Substitutions in a minibinder against an Aeropyrum SCP2 domain-containing protein

An arginine on a loop places a positive charge beside a patch of helical leucines in the target, an SCP2 domain-containing protein from Aeropyrum. A 92-residue minibinder is modelled against this site. All structures and effects on binding come from a structure prediction model, so they are presumably sensible estimates but are not measurements.

Target sequence: MVQPRFPSKEWAEEFCKTLDSSEKYRSAAKGWVHPILFKISDGGQGFILDLKDGRCLGVQWFDDTSRADAPVIISGRLSDWLDVINGKVNPLTALLTRRLRIEKGDLSLILRYSAAAVAMVSAAQRVGVSGQQ

Starting binder sequence: NLGALEEELEELREDHRFLKKALEVARSKIERYGDDLEREARELAREFREFERLLKKVRNLEDVRENLPELRRSRDRAKKAAMKVIEIMQRQ

Predicted complex (target, then binder):
Amino acid sequence: MVQPRFPSKEWAEEFCKTLDSSEKYRSAAKGWVHPILFKISDGGQGFILDLKDGRCLGVQWFDDTSRADAPVIISGRLSDWLDVINGKVNPLTALLTRRLRIEKGDLSLILRYSAAAVAMVSAAQRVGVSGQQ
Amino acid sequence: NLGALEEELEELREDHRFLKKALEVARSKIERYGDDLEREARELAREFREFERLLKKVRNLEDVRENLPELRRSRDRAKKAAMKVIEIMQRQ
């Protein structure tokens, strides 16, 4: 089956399943109980992952994130998200260089979960890397 | 123009906030990551203090315009130090 392209509802659903089966993510994300809204700022789409204690419980997809909200919101242009997913830039470095931005959420808490962020990128690579360069 | 200078100043202030939090988190994790993190956190602290010193001298947009190259260089050195700290802290 052809893998879904980033971004799409199908991609986000596969991403959540991949995270939920990732032991690296589960271990690194213990204690994290906040849903995260991921926004593609130049396209307007995005999705919320329902993250709890190392599990991904579900996805909410938005064709238009203008009414979407979550306790943590991270945004970026499509090209910047693709660079992170393809491993061209570390996700925390992308925040430091404003390629990704925290629109809502506690920076210190996000930094303390740096290993979980890297595990999320590894899971995303497994979903989307084969079809997008 | 004045809008571009205002944006530059806001970005410098955002970088200052990020670097400060990165240093604080790094210091809280020295026991876990040992001498490697302590060494890199000390470097980050030195570069952050210099960047903060320069930023504190900025009182208006003319100060931004006059000092932007030095501000950018200091901010970039502090960012390089922060990247090393982040690399250590993301180890499991």
């Amino acid at each position: 089956m052809v893998q879904p392209r980033f971004p799409s509802k199908e991609w986000a659903e596969e991403f959540c399943k991949t995270l939920d089966s990732s032991e690296k993510y589960r271990s690194a994300a213990k204690g994290w109980v906040h849903p995260i809204l991921f926004k593609i700022s130049d396209g307007g789409q995005g999705f919320i992952l329902d993250l709890k204690d190392g599990r991904c419980l579900g996805v909410q997809w938005f064709d238009d994130t203008s009414r979407a909200d979550a306790p943590v919101i991270i945004s970026g242009r499509l090209s910047d998200w693709l660079d992170v997913i393809n491993g061209k830039v570390n996700p925390l470095t992308a925040l430091l260089t404003r390629r990704l931005r925290i629109e809502k959420g506690d920076l210190s808490l996000i930094l303390r979960y740096s290993a979980a962020a890297v595990a999320m990128v590894s899971a995303a690579q497994r979903v989307g890397v084969s079809g997008q360069q | 123009n004045l809008g571009a200078l205002e944006e530059e100043l806001e970005e410098l202030r955002e970088d200052h906030r990020f670097l400060k939090k990165a240093l604080e988190v790094a210091r809280s994790k020295i026991e876990r990551y040992g001498d490697d993190l302590e060494r890199e956190a000390r470097e980050l602290a030195r570069e952050f203090r210099e960047f903060e010193r320069l930023l504190k001298k900025v009182r208006n947009l003319e100060d931004v315009r006059e000092n932007l190259p030095e501000l950018r260089r200091s901010r970039d050195r502090a960012k390089k130090a922060a990247m090393k700290v982040i690399e250590i802290m993301q180890r499991q």

The binder's first helix runs from target R98, the loop arginine, across the leucines to target R112, while its third helix lies along target L92, T93 and L96. Each variant is made from, and compared with, the reference: the best design so far, initially the starting sequence. Substitutions always refer to the binder.

Variant 1 is F18Y+K29T+M89R. In the first helix, F18 rests against target L95, L96 and L107, and K29 hydrogen-bonds to the backbone of target R112; in the third, M89 grazes target S114. The variant scores far below the reference and cannot be placed reliably. A hydroxyl among leucines may be costly, but the three effects cannot be separated.

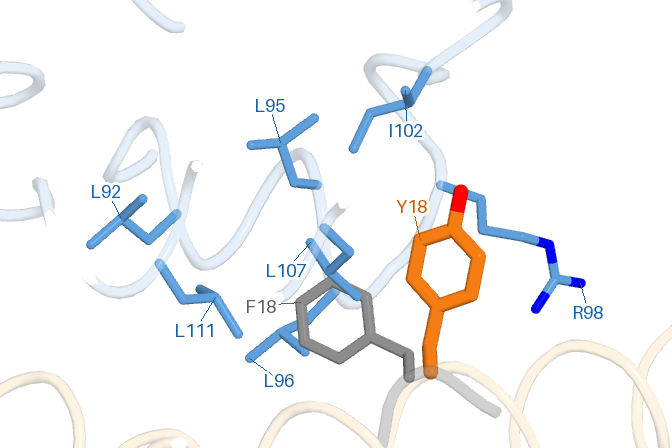
F18Y beside target L95, L96 and L107, with the old side chain gray, the new one orange and target residues blue. The close-ups each come from a single predicted structure, whose polar contacts are dashed; the text counts only contacts that most of the models share.

Variant 2, F18W, changes only the ring facing those leucines. The modelled interface deteriorates, leaving the binding geometry uncertain. The larger indole plausibly fits poorly in the space that phenylalanine fills.

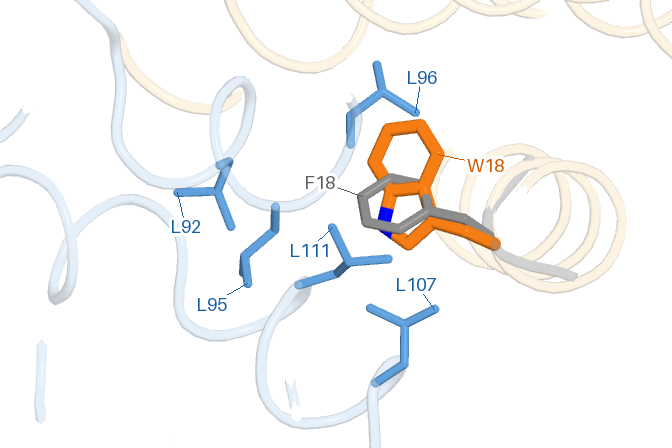
F18W, overlaid on the earlier pose, with target L95, L96 and L107.

Variant 3, R91K+Q92E, alters the binder's terminal loop, where R91 brushes target A115 and Q92 hydrogen-bonds to target S27 while touching target A28. It scores below the reference. No dependable arrangement emerges, so blaming the loss of glutamine's hydrogen-bond donor would be conjecture.

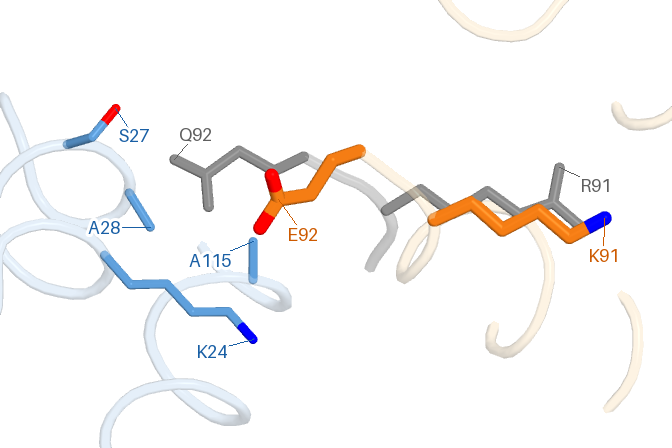
R91K+Q92E near target K24, S27, A28 and A115.

In variant 4, M83E replaces a third-helix methionine lying against target T93. The modelled interface deteriorates, and the binder's position becomes unclear. A carboxylate may be hard to accommodate where it is partly shielded from water.

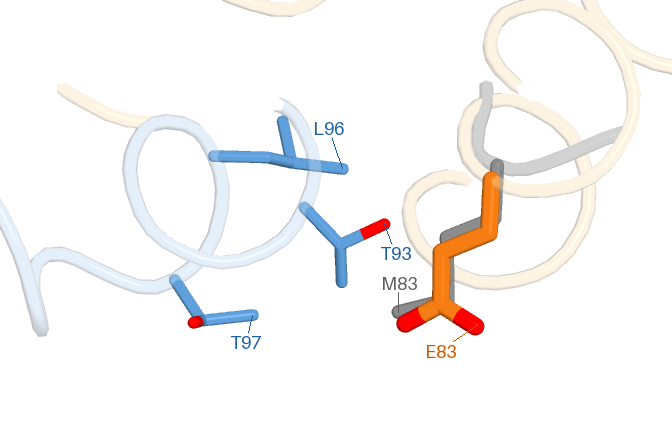
M83E with target T93, L96 and T97.

Variant 5 carries E14V, at a first-helix glutamate that forms a salt bridge with target R101. It scores below the reference, without a trustworthy placement. Valine cannot keep the charge pair, and its short, branched side chain, a poor helix former, probably offers little in exchange.

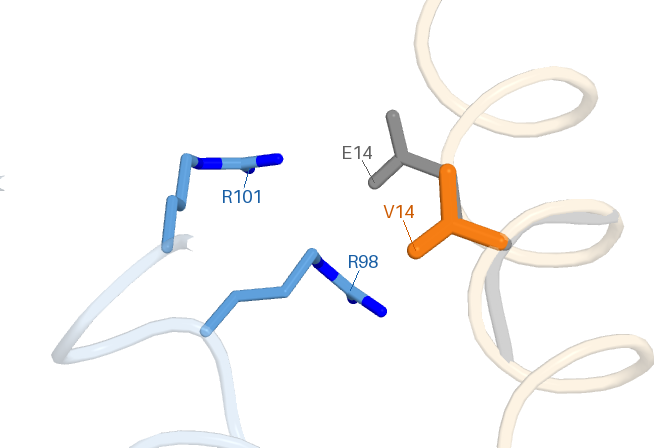
E14V, overlaid on the earlier pose, with target R98 and R101.

Variant 6 combines D15N+F18M+K29E along the first helix. D15 pairs with target R98, F18 meets the leucine patch, and K29 contacts target R112. Here the modelled interface deteriorates. New contacts cannot be assigned, and the loss of the salt bridge, the ring or the lysine's hydrogen bond could each contribute.

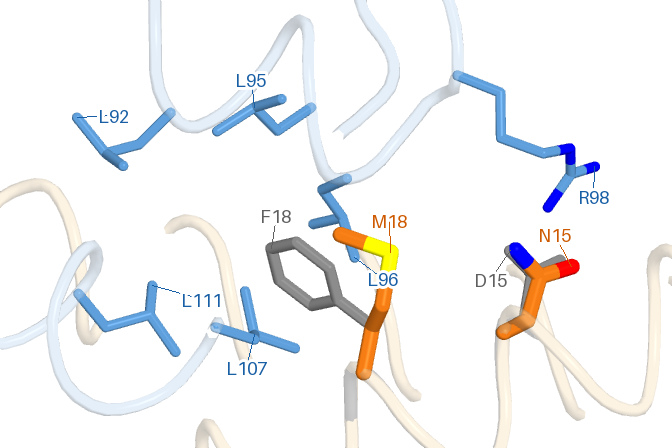
D15N+F18M, overlaid on the earlier pose, with target L95, L96, R98 and L107.

Variant 7, L19I+R91N, changes residues in light contact with target L96 and A115, respectively. It scores about level with the reference and is not carried forward. I19 still skims target L96, and N91 has no regular partner. Binder E11 loses a backbone hydrogen bond with target R98, and binder Q92 leaves target A28, apparently at little net cost.

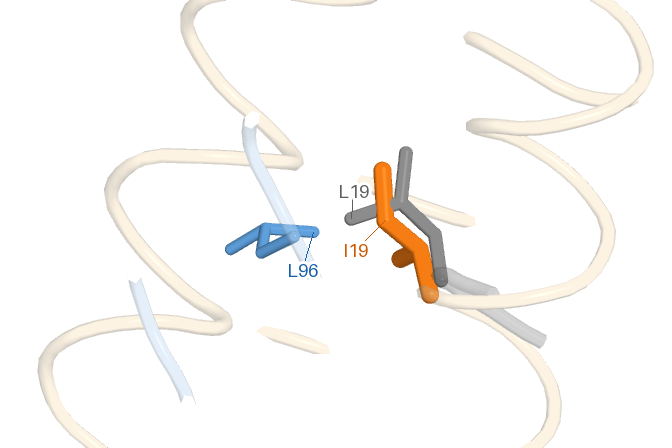
L19I beside target L96.

Variant 8, E14L+F18L, replaces both the partner of target R101 and the ring on the leucine patch. The pair scores below the reference, with no well-defined complex. Leucine preserves hydrophobicity at binder position 18 but may cover too little surface, and the missing salt bridge could also matter.

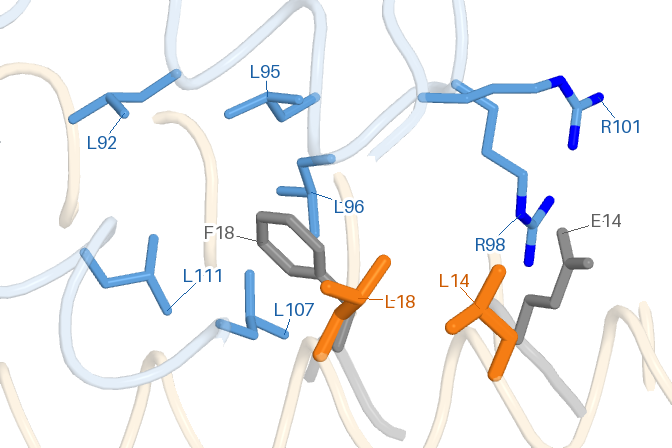
E14L+F18L with target L95, L96, R98, R101 and L107.

Variant 9 is D15T+K21E+R91K. D15 pairs with target R98, first-helix K21 leans on target L107, and R91 just reaches target A115. The modelled interface deteriorates, and its contacts cannot be read with confidence. Removing an acid from beside the arginine, or adding one beside the leucine, might be responsible.

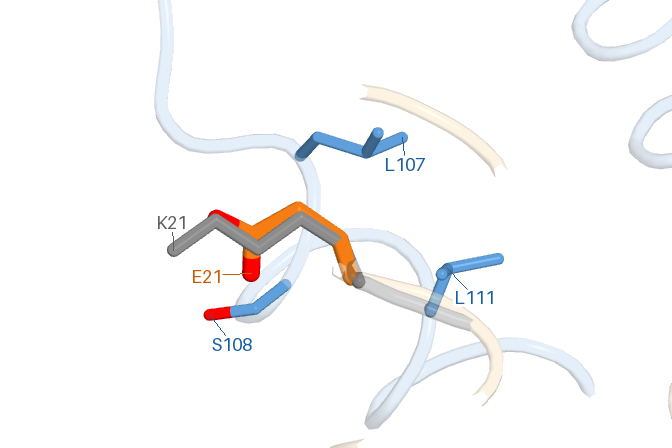
K21E with target L107, S108 and L111.

Variant 10, K29F+R75Q, replaces the lysine bonded to target R112 and a third-helix arginine close to the like charge of target R98. It scores below the reference and has no settled orientation. Any relief of repulsion seems insufficient, perhaps because phenylalanine cannot supply the lysine's hydrogen bond.

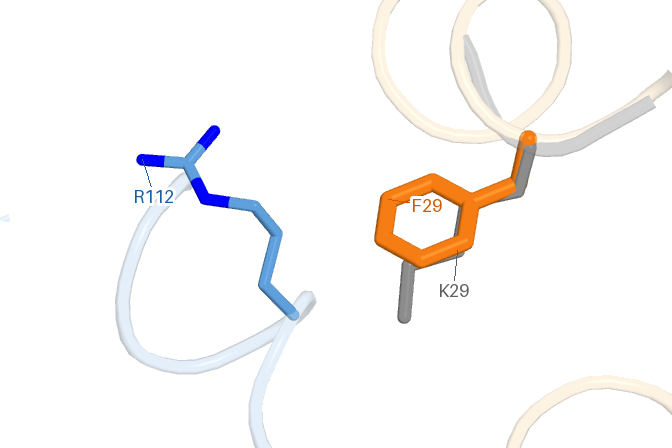
K29F, overlaid on the earlier pose, with target R112.

In variant 11, F18L+K21V+M83H, the original residues touch the leucine patch, target L107 and target T93, respectively. The modelled interface deteriorates. With the placement uncertain, no single cause stands out, although this variant shares the loss of the phenyl ring with variant 8.

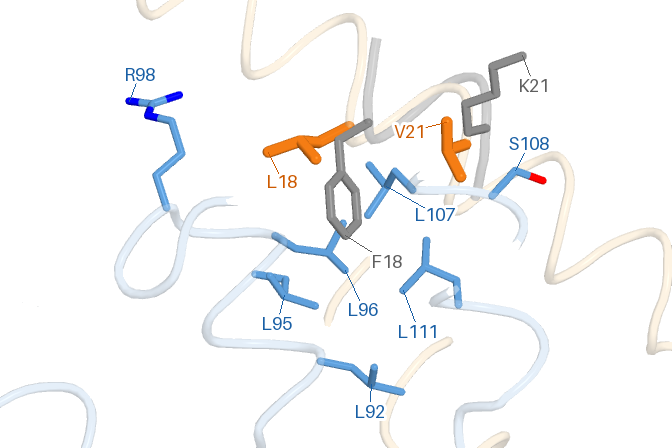
F18L+K21V with target L95, L96, L107 and S108.

Variant 12 makes F18V alone, opposite target L95, L96 and L107. It scores below the reference and yields no reliable pose. Valine is probably too small; together with the tryptophan result, this suggests that shape matters here as well as hydrophobicity.

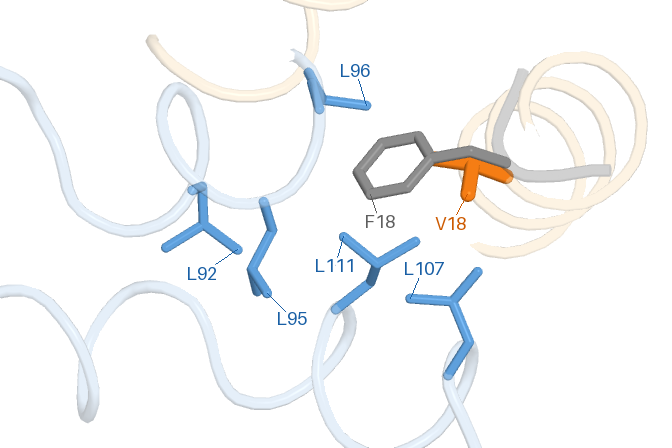
F18V with target L95, L96 and L107.

Variant 13, E14W+K21M+M83G, replaces the partners of target R101, L107 and T93. The modelled interface holds roughly steady, and the reference is retained. W14 lies against target L95, L96 and R98, and M21 against target L107 and S108, while G83 has no stable contact and binder Q92 loses target A28. The added nonpolar packing may offset these losses and the missing salt bridge.

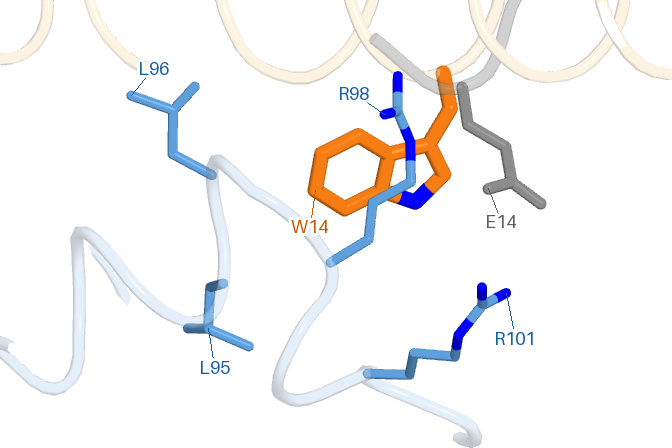
E14W with target L95, L96, R98 and R101.

Variant 14, V25G, removes a first-helix side chain nestled among target S108, L111 and R112. The result scores below the reference, with its docking unresolved. Glycine likely leaves a gap and may also loosen the helix.

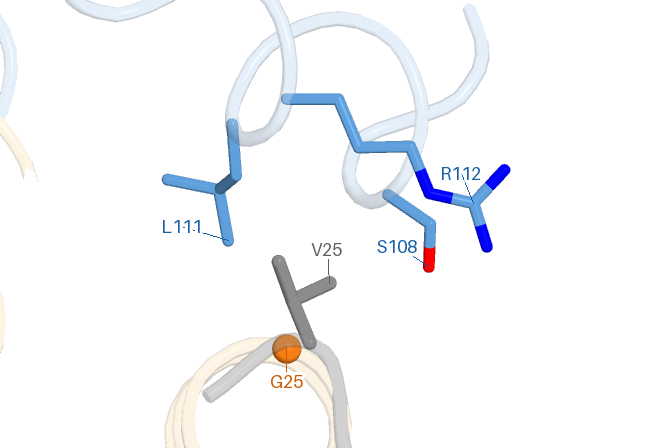
V25G with target S108, L111 and R112.

Variant 15 makes M83Q+Q90L in the third helix. M83 touches target T93, while Q90 hydrogen-bonds to target N90 and contacts target S114 and V118. The modelled interface improves, and this variant becomes the reference. Q83 stays against target T93; L90 gives up the hydrogen bond but touches target N90, L92, S114 and V118. Either the neutral amide at position 83 or the extra nonpolar contact could explain the gain.

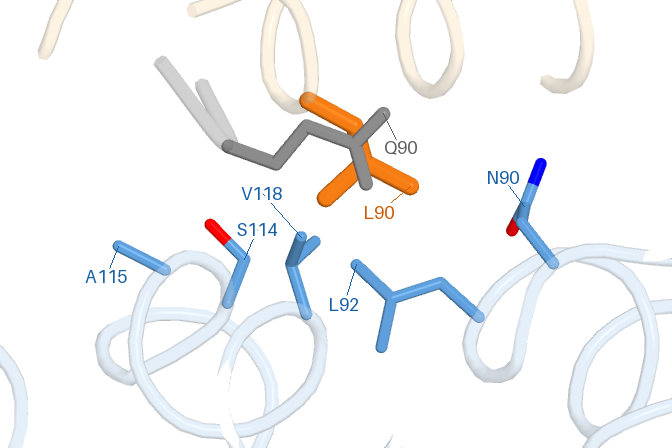
Q90L with target N90, L92, S114 and V118.

Variant 16 is K79I+I86M+L90Q, all in the third helix. K79 touches target L96 near the like charge of target R98, I86 contacts target L92 and L96, and L90 sits as just described. It scores below the reference. I79 and M86 keep their predecessors' packing partners, and Q90 regains its hydrogen bond. Binder F18 also reaches target L111, and binder Q92 bonds to the backbone of target K24. These contacts do not explain the decline.

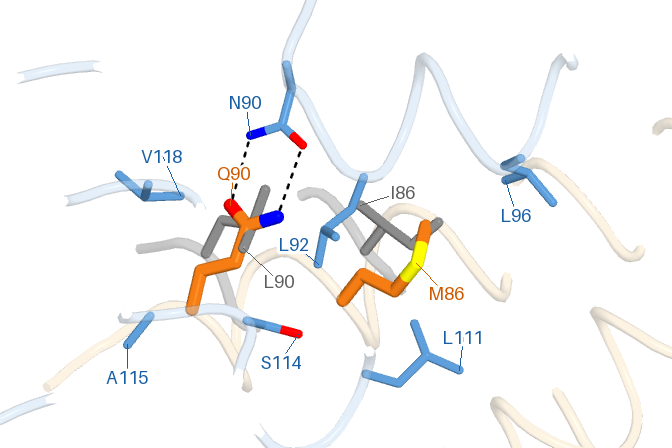
I86M+L90Q with target N90, L92, L96, S114 and V118.

Variant 17, A22L+K79Q+I86F, changes a first-helix alanine that grazes target L111, along with the same lysine and isoleucine over target L96. It scores above the reference, and all three substitutions are kept. F86 spans target L92, T93 and L96, Q79 touches target L96 without the charge conflict, and L22 still only brushes target L111. Binder L19 now settles against target L96. Broader packing and reduced repulsion are both plausible contributors, though neither is isolated.

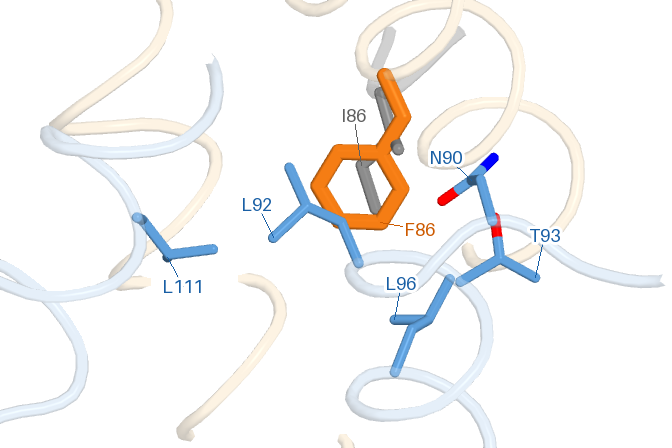
I86F with target L92, T93, L96 and L111.

Variant 18 makes L90Q alone, replacing the leucine against target N90, L92, S114 and V118. The modelled interface improves, and the substitution is carried forward. Q90 hydrogen-bonds to target N90 and touches target V118; elsewhere, binder S28 bonds to target R112 and binder Q92 to the backbone of target K24. An amide appears to suit this partly polar edge, at least in this background. That hints, without proof, that the accompanying substitutions drive the outcomes of variants 15 and 16.

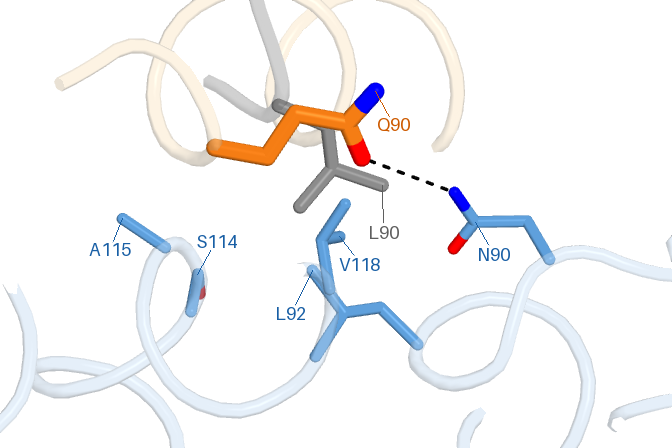
L90Q with target N90, L92, S114 and V118.

Variant 19, E14D+R91M, shortens the acid paired with target R101 and replaces the arginine skimming target A115. It scores below the reference. D14 has no consistent partner, M91 remains marginal, and binder A82 and Q92 lose their packing against target L96 and K24, respectively. Aspartate is probably too short for the salt bridge, although R91M may share responsibility.

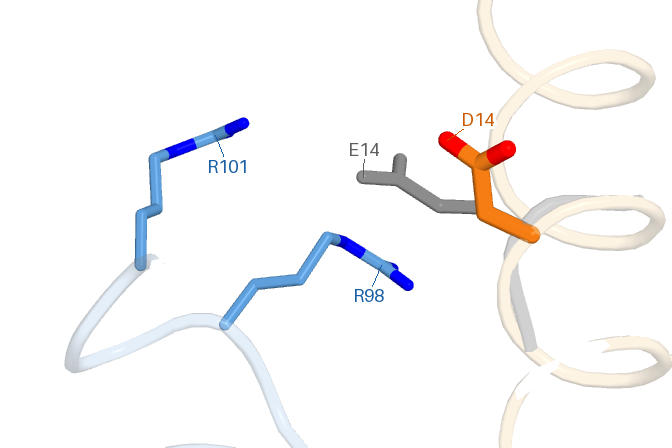
E14D with target R98 and R101.

The best design overall is variant 18, which differs from the start by A22L+K79Q+M83Q+I86F. It scores far above the starting design, and its interface is predicted with confidence.

Final binder sequence: NLGALEEELEELREDHRFLKKLLEVARSKIERYGDDLEREARELAREFREFERLLKKVRNLEDVRENLPELRRSRDRAQKAAQKVFEIMQRQ

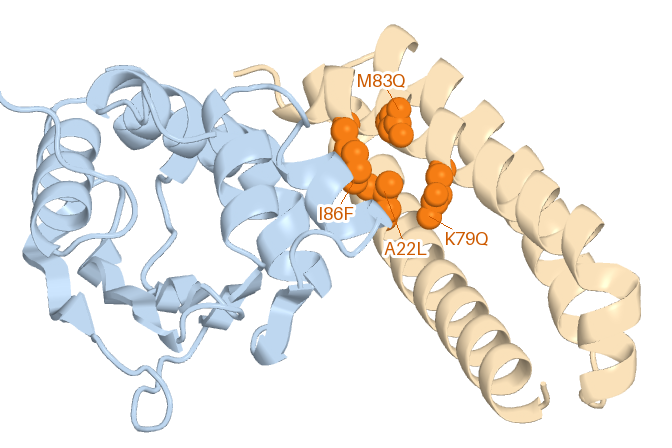
The final complex, with the target pale blue, the binder pale orange and side chains that differ from the start as orange spheres.

For this target, the predictions favor a closely fitted hydrophobic center. Binder F18 covers target L95, L96, L107 and L111, while binder F86 covers target L92, T93, L96 and L111, supported by binder L19, L22 and V25. Single substitutions support phenylalanine at position 18 and a packing side chain at 25; the evidence for F86 and L22 comes only from a combined change.

Around that center, the predictions favor acids at binder positions 11 and 15 facing target R98, glutamate at 14 reaching target R101, lysine at 29 for the backbone of target R112, and glutamine at 90 for target N90. Neutral glutamines at 79 and 83 belong to favorable combinations. The changes to avoid are resizing the ring at 18, glycine at 25, an acid at 83, and giving up the salt bridge at 14 without compensating packing.